The target is a DUF1801 domain-containing protein from a Flavobacteriales bacterium.

Target sequence: MDHLVHCPHRTGPSKGKDTMNGSRTVTDRFSSAVNDLLERNQHPLRKVIDLLRAIILGSHGSIVEGVKWNAASFRTTDWFATLNGPKQTKQPMIILHAGAKAKGKSLKGRIADPDGLLVWLGNERAKIILKDQQAIQADREALRAIIQAWVEVC

Starting minibinder sequence: PEWVKGKTVAELAEEMIRESERILDEVERKHPGISDEDMDNIEQILMFGLTEFADYVTAAKKANGL

Structure prediction before any mutation:
Amino acid sequence: MDHLVHCPHRTGPSKGKDTMNGSRTVTDRFSSAVNDLLERNQHPLRKVIDLLRAIILGSHGSIVEGVKWNAASFRTTDWFATLNGPKQTKQPMIILHAGAKAKGKSLKGRIADPDGLLVWLGNERAKIILKDQQAIQADREALRAIIQAWVEVC
Amino acid sequence: PEWVKGKTVAELAEEMIRESERILDEVERKHPGISDEDMDNIEQILMFGLTEFADYVTAAKKANGL
Repeated sequence: MDHLVHCPHRTGPSKGKDTMNGSRTVTDRFSSAVNDLLERNQHPLRKVIDLLRAIILGSHGSIVEGVKWNAASFRTTDWFATLNGPKQTKQPMIILHAGAKAKGKSLKGRIADPDGLLVWLGNERAKIILKDQQAIQADREALRAIIQAWVEVC
Repeated sequence: PEWVKGKTVAELAEEMIRESERILDEVERKHPGISDEDMDNIEQILMFGLTEFADYVTAAKKANGL
């Protein structure tokens, strides 16, 4: 069973080793820089952020984690997802995006969202606000599908 | 409020995205030696600020039956 969603075979600007198919656990793919950031910040949502990191990384083998915008961020060719920053401490949040500047892509309408998790902020940005760990687990497969679809259209 | 009438949250957010792009372009143009870290911090403020703006507009529309 080898239906990898094709994004570019090399992901973004990271200079570290690429994550390959056949990784034994998703936490092996956690970036040490992101771990250090979250530890330094003593983020109150750390456990929930780690759950989201695992879900996003587990959604597609080409996804690479790193620090961008002072937060856990994820890329393939380019950055496409960012989690809570140090000041966003009330609820877990995923920002789905195509970087800081518009690239002329129209993603709205191309991402299936039958459970209504996305709040669109424009044609290339959306956010998902999650109440807590229980909500994240309940929506895990819906989140996975959205992440996979987002990666497909980048 | 008058300025939220006739536009969706997404349309108003897109206006803010365009303004954010102008800010980033202007900062880079005026300060070509700006560090990557400073640019990342500015981008962070604009990105997360957009999410707060969208929440504010959503609440304002709801409060006015829009």

All structures and binding outcomes described here are computed predictions, not laboratory measurements.

Round 1 changes the binder's glutamate 43 to tyrosine, and the variant comes out behind the starting design in the prediction. Glu43, on helix 2, forms a salt bridge with target Lys68, hydrogen-bonds to target Trp69 and rests against that residue and target Ala100. The variant cannot be placed reliably on the target, so its contacts are unknown, although a neutral tyrosine could not retain the salt bridge. The starting design remains the parent.

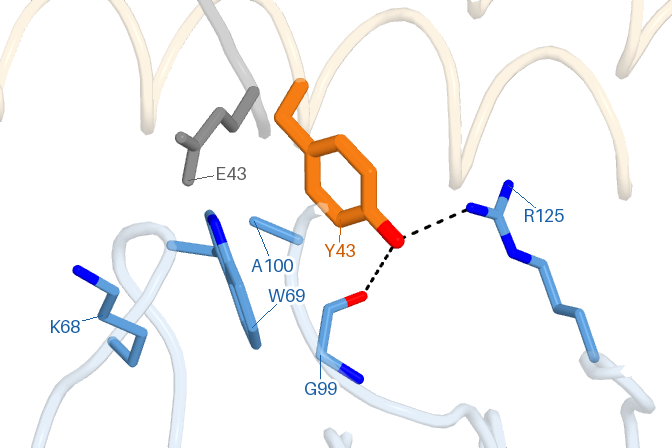
Glutamate 43 to tyrosine, with the old side chain in gray, the new one in orange and target residues, including Lys68, Trp69 and Ala100, in blue. Each close-up shows one of several predicted models, with close polar atoms joined by dashes; the description keeps to bonds found in a majority of the models.

In round 2, glutamate 21 to aspartate comes out ahead of the parent. Either acid at this helix 1 position lies against target Lys101 and hydrogen-bonds to the backbone of target Ala102. Elsewhere, helix 1 gains contacts with target Trp120 and Asn123, while helix 2 loses some packing against target Trp69 and Arg125. The shorter side chain may let helix 1 settle more favorably. Asp21 is carried forward.

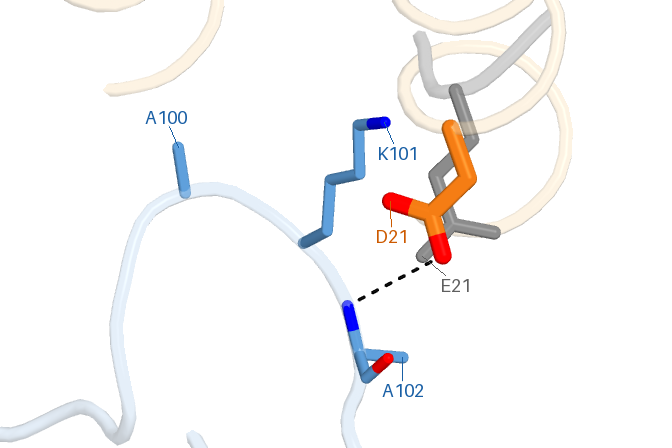
Glutamate 21 to aspartate, beside target Ala100, Lys101 and Ala102.

Round 3 combines alanine 10 to glutamate with glutamine 44 to glycine, and the prediction puts the pair ahead. Where Ala10 meets only target Trp120, Glu10 also reaches target Leu121 and forms a salt bridge with target Lys108. Gly44 gives up most of the glutamine's contact with target Trp69. The added charge pair is a plausible benefit, but neither substitution is isolated here. Both enter the parent.

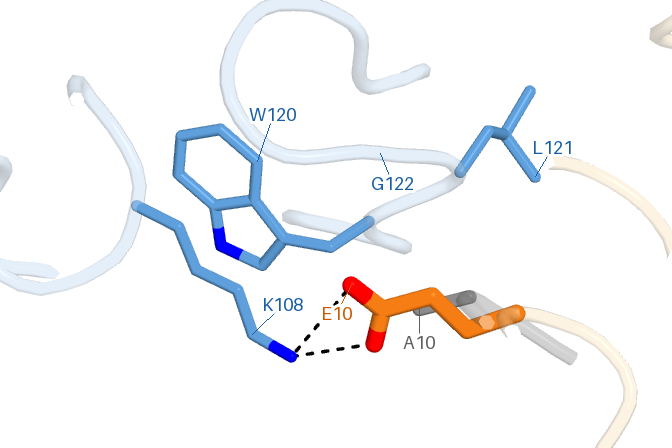
Alanine 10 to glutamate, near target Lys108, Trp120 and Leu121.

Round 4 changes glutamate 10 to valine, which comes out behind. The short, uncharged valine only grazes target Lys108, Trp120, Leu121 and Gly122. In this parent, Glu10 supplies both packing and a salt bridge, and giving up the two together probably explains the result. Glu10 stays.

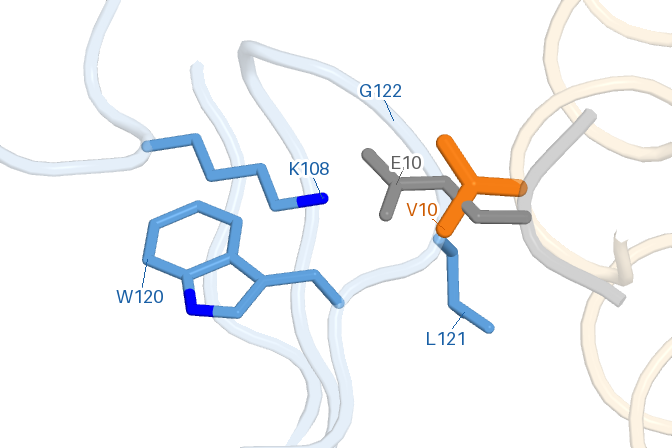
Glutamate 10 to valine, with target Lys108, Trp120, Leu121 and Gly122.

Round 5 introduces isoleucine 17 to methionine, leucine 24 to tryptophan and phenylalanine 48 to threonine, and the design falls far behind. The Phe48 ring covers target Ala71, Thr82, Asn84, Gly85, Gln88 and Ile95, of which the small threonine keeps only Gln88. Trp24 loses the leucine's contact with target Ala100, binder Asp21 loses its contacts, and Met17 remains marginal, like the isoleucine. Removing the broad aromatic surface is a likely cost, though the effects cannot be separated. None of the substitutions is kept.

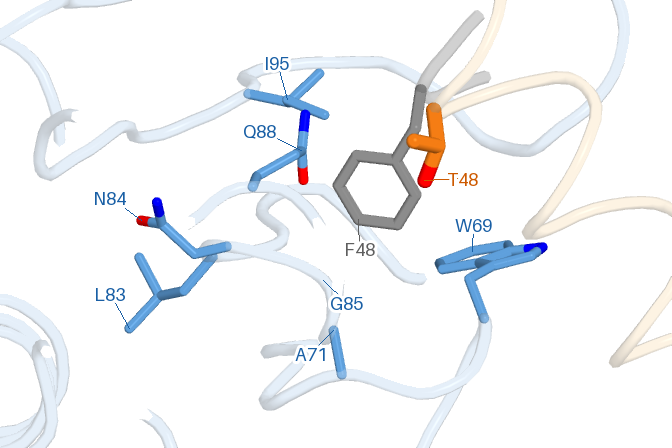
Phenylalanine 48 to threonine, among target Ala71, Asn84, Gly85, Gln88 and Ile95.

In round 6, methionine 16 to tyrosine, threonine 51 to valine and alanine 54 to valine together come out ahead. Val51 meets target Met93 and Ile95 as the threonine does, but with a methyl group in place of the hydroxyl. Val54 sits against target Leu121, which alanine hardly reaches. Neither residue at position 16 makes a lasting target contact. A better match to this nonpolar surface may explain the gain, though no single substitution can be credited. All three are carried forward, and in the new parent Glu10 no longer packs against target Trp120 or Leu121.

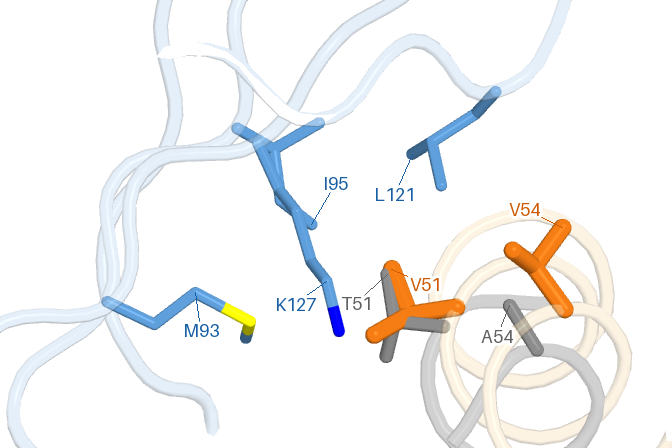
Threonine 51 to valine and alanine 54 to valine, with target Met93, Ile95, Leu121 and Lys127.

Round 7 applies glutamate 10 to valine to this parent, and the variant comes out ahead in the prediction. Here Glu10 offers only its salt bridge to target Lys108, whereas Val10 fits against target Lys108 and Gly122, and binder Glu14 gains packing with target Asn123. The contrast with round 4 suggests that the value of a side chain depends on how the rest of the binder sits: in each comparison, the residue that packs more closely is favored. Val10 joins the parent.

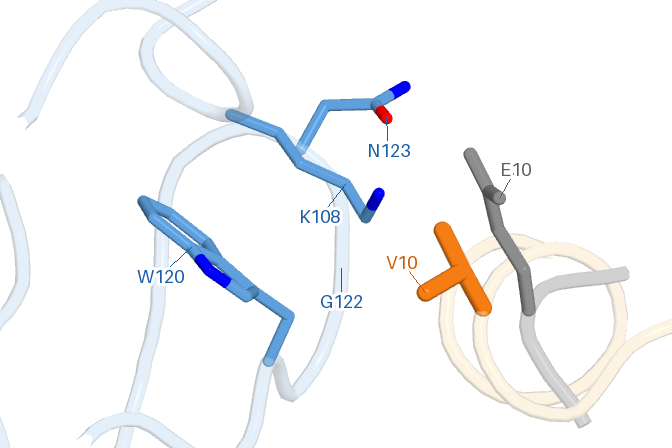
Glutamate 10 to valine, near target Lys108, Trp120, Gly122 and Asn123.

Round 8 changes glutamate 43 to lysine and comes out behind. Lys43 still touches target Trp69, but the hydrogen bond to it and the salt bridge to target Lys68 disappear, as does the bridge between binder Glu28 and target Lys101. A positive charge beside the target's Lys68 probably replaces attraction with repulsion. The parent keeps Glu43.

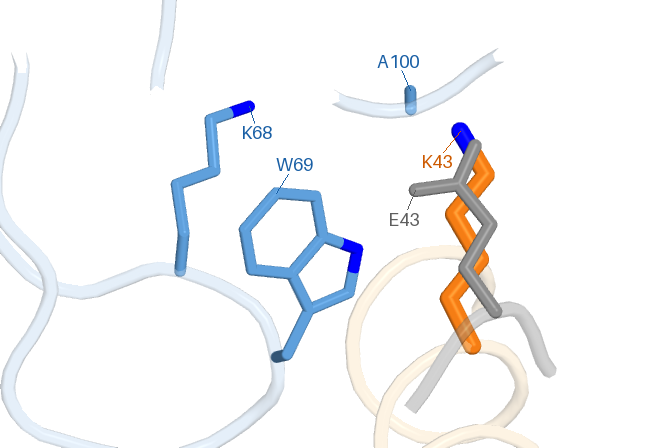
Glutamate 43 to lysine, beside target Lys68, Trp69 and Ala100.

In round 9, aspartate 21 to proline lands far behind the parent. Pro21 contacts target Ala102 and Arg125, but lacks the aspartate's hydrogen bond to the target backbone and its packing with target Lys101. Binder Val10 and Ala13 also lose their contacts. Proline has no backbone amide hydrogen and may distort helix 1, which would account for losses several turns away. Asp21 is retained.

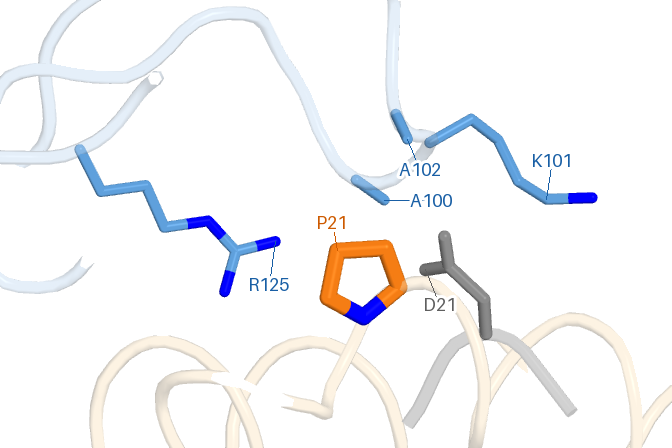
Aspartate 21 to proline, with target Lys101, Ala102 and Arg125.

Round 10 pairs isoleucine 17 to glutamine with glutamate 43 to isoleucine, and the prediction places the variant behind. Gln17 exchanges packing against target Arg125 for a hydrogen bond and also reaches target Ala102. Ile43 preserves the packing with target Trp69 and Ala100 but neither of the glutamate's polar interactions. The result fits a preference for an acid at position 43, although Gln17 may contribute. Neither substitution is adopted.

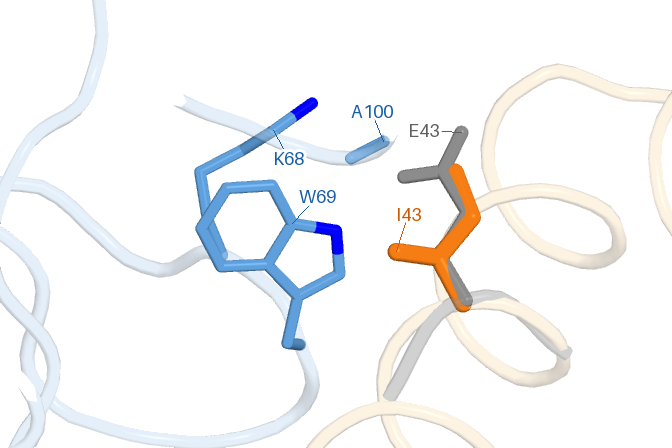
Glutamate 43 to isoleucine, near target Lys68, Trp69 and Ala100.

Round 11 changes leucine 24 to phenylalanine and aspartate 25 to asparagine, and the pair comes out behind. In the parent, Leu24 lies against target Ala100 and Lys101, and Asp25 forms a salt bridge with that lysine. Neither replacement holds a steady contact, and binder Asp21 and Glu28 also disengage from this target loop. Added bulk, lost charge or both could be responsible. The parent is unchanged.

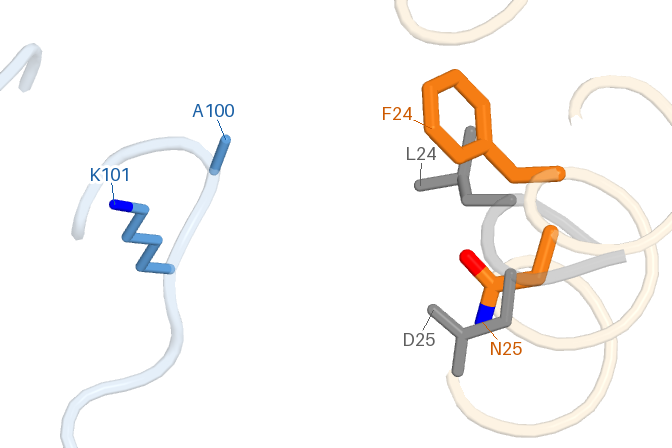
Leucine 24 to phenylalanine and aspartate 25 to asparagine, with target Ala100 and Lys101.

In round 12, leucine 24 to proline, glutamate 43 to isoleucine and aspartate 55 to serine leave the design far behind. Pro24 scarcely reaches target Ala100 and Lys101, Ile43 loses the salt bridge to target Lys68, and Ser55 makes a hydrogen bond to target Lys127 in place of a salt bridge. Binder Val10 and Ala13 lose contact, as with the earlier proline. A disturbed helix and the missing charges may all contribute, and the set is discarded.

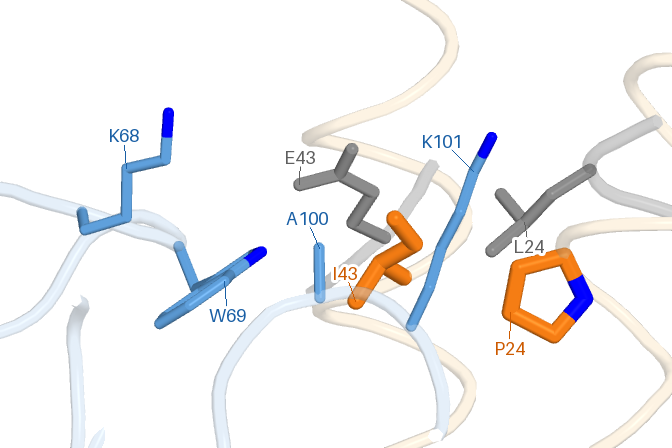
Glutamate 43 to isoleucine and leucine 24 to proline, with target Lys68, Trp69, Ala100 and Lys101.

Round 13 changes aspartate 25 to glutamine, which comes out behind in the prediction. The neutral amide makes no lasting target contact, so the salt bridge with target Lys101 is gone. Binder Asp21 also loses its hydrogen bond to target Ala102, and binder Leu24 its contact with target Ala100. This single substitution suggests that the charge at position 25 helps hold its neighbors against the loop. Asp25 stays.

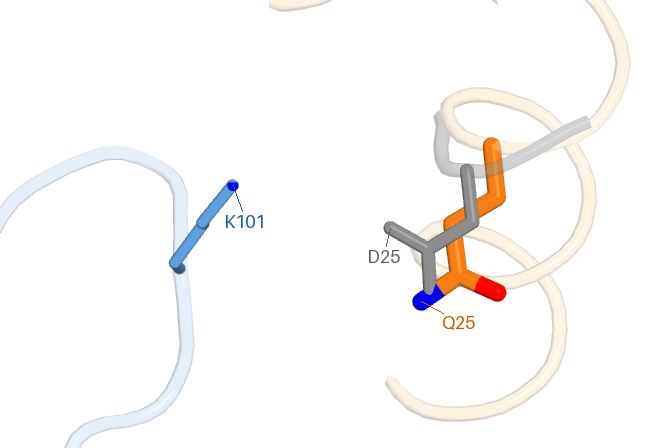
Aspartate 25 to glutamine, beside target Lys101.

In round 14, leucine 50 to tyrosine puts the design behind. Tyr50 keeps the leucine's packing with target Leu121, adds a hydrogen bond to that residue's backbone and reaches target Arg125. However, binder Val10 and Ala13 lose their hold on target Lys108, Leu121 and Gly122. The larger ring appears to gain local contacts at the expense of helix 1. Leu50 is retained.

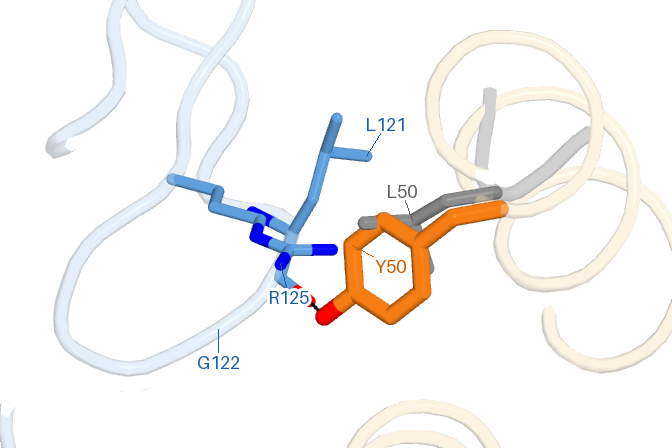
Leucine 50 to tyrosine, near target Leu121, Gly122 and Arg125.

Round 15 changes valine 51 to tryptophan, and the variant comes out far behind. Val51 sits on target Met93 and Ile95, whereas Trp51 leaves the methionine and spreads over target Ile95, Leu121, Ala126 and Lys127. Binder Val10 and Glu14 both lose contact with target Gly122. The indole is probably too large for this site and shifts the binder, despite touching more of the target itself. The parent keeps Val51.

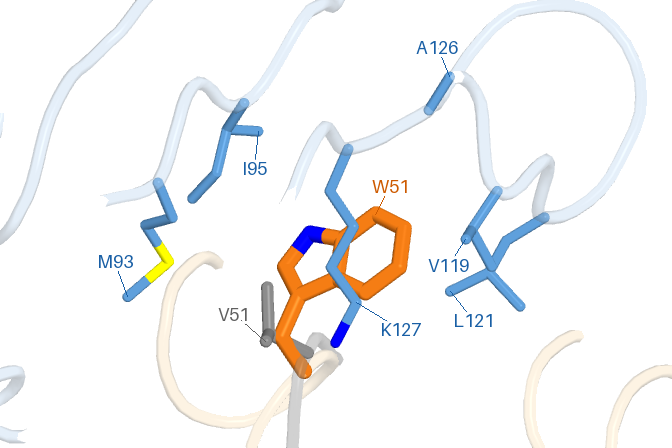
Valine 51 to tryptophan, among target Met93, Ile95, Leu121, Ala126 and Lys127.

Round 16 combines aspartate 40 to glutamate with valine 54 to methionine, and the prediction puts the result far behind. Glu40 keeps the salt bridge to target Lys68 but loses the aspartate's packing with target Trp69 and the hydrogen bond to its backbone. Met54 contacts target Leu121, as valine does. The longer acid may have the wrong reach for the backbone, although a cost from the methionine cannot be excluded. Both are dropped.

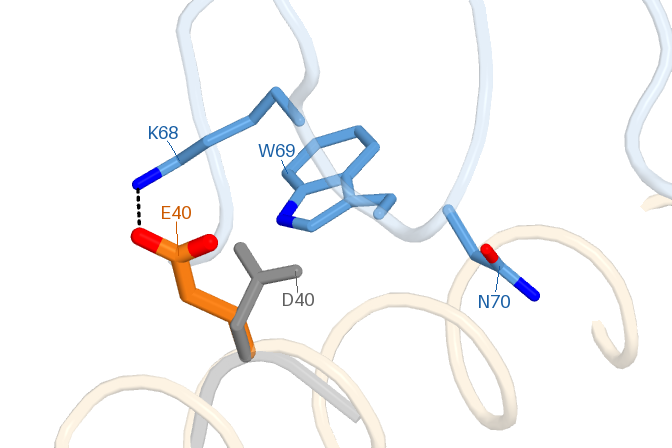
Aspartate 40 to glutamate, with target Lys68, Trp69 and Asn70.

In round 17, glutamate 11 to glutamine and aspartate 38 to glutamate come out about level with the parent. Neither position engages the target steadily before or after substitution, which is consistent with the lack of effect. The parent stands.

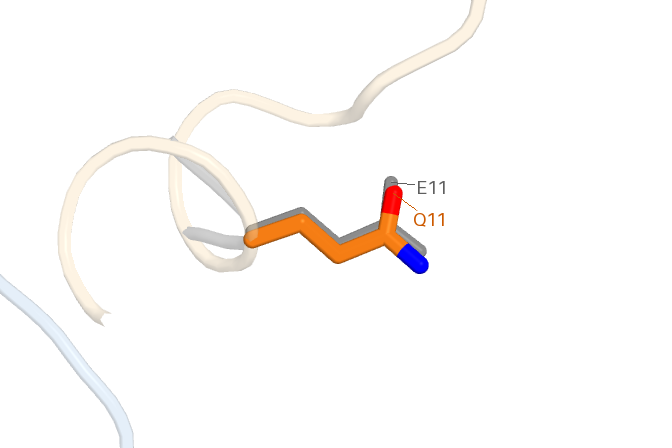
Glutamate 11 to glutamine, with no target residue near enough to be drawn.

Round 18 introduces valine 10 to glutamate, aspartate 21 to glutamate and glutamate 43 to lysine, and the combination falls far behind. Glu10 trades the valine's packing for a salt bridge with target Lys108, Glu21 loses hold of target Lys101 and Ala102, and Lys43 only brushes target Trp69. Binder Leu24 also leaves the target. Each new residue is the less favored one in an earlier single comparison (rounds 7, 2 and 8), so their costs plausibly accumulate. None is kept.

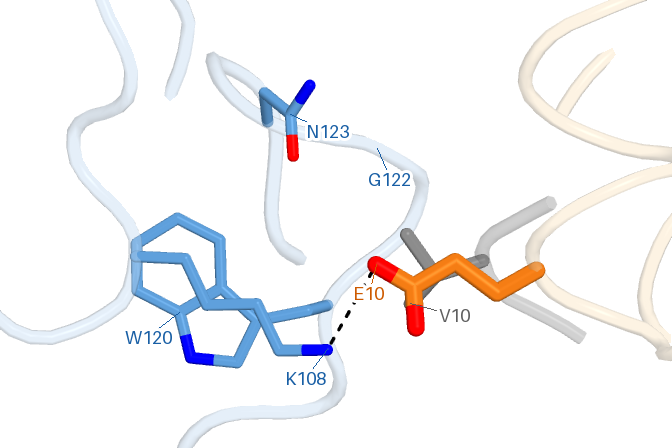
Valine 10 to glutamate, beside target Lys108, Trp120, Gly122 and Asn123.

The best design overall is the parent established in round 7. It differs from the start by Val10, Tyr16, Asp21, Gly44, Val51 and Val54, comes out far ahead of it in the prediction and has a confidently modelled interface.

Final sequence: PEWVKGKTVVELAEEYIRESDRILDEVERKHPGISDEDMDNIEGILMFGLVEFVDYVTAAKKANGL

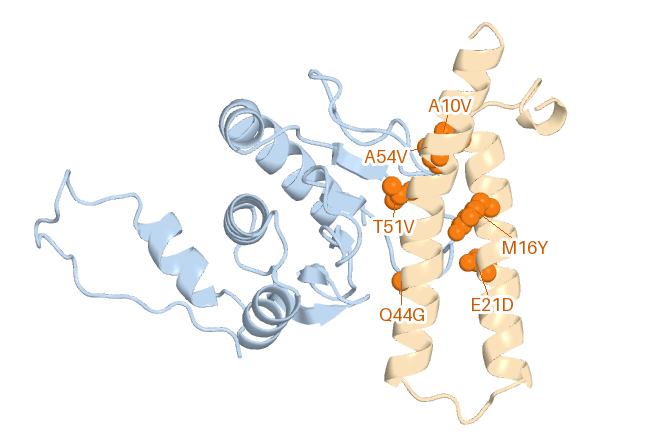
The final complex, with the target in pale blue, the binder in pale orange and the side chains that differ from the start as orange spheres.

Against this target, the predictions favor a binder that combines nonpolar packing with acids facing the target's lysines. On helix 2, Met47, Phe48, Leu50, Val51 and Val54 cover a surface that includes target Trp69, Met93, Ile95 and Leu121. The leading designs have an aromatic ring at position 48, leucine at 50 and compact side chains at 51 and 54. Binder Asp40 and Glu43 pair with target Lys68 and hydrogen-bond to target Trp69, while binder Asp55 pairs with target Lys127.

On helix 1, Asp21, Leu24, Asp25 and Glu28 gather around target Lys101. The shorter acid is preferred at position 21, and possibly at 40, both of which bond to the target backbone. Position 10 depends on context, with valine favored in the final design, while positions 11 and 38 tolerate the conservative changes tried. The predictions disfavor removing the negative charge at 25 or 43, placing proline within helix 1, and adding large rings at 50, 51 or perhaps 24, where contacts are then lost elsewhere in the interface.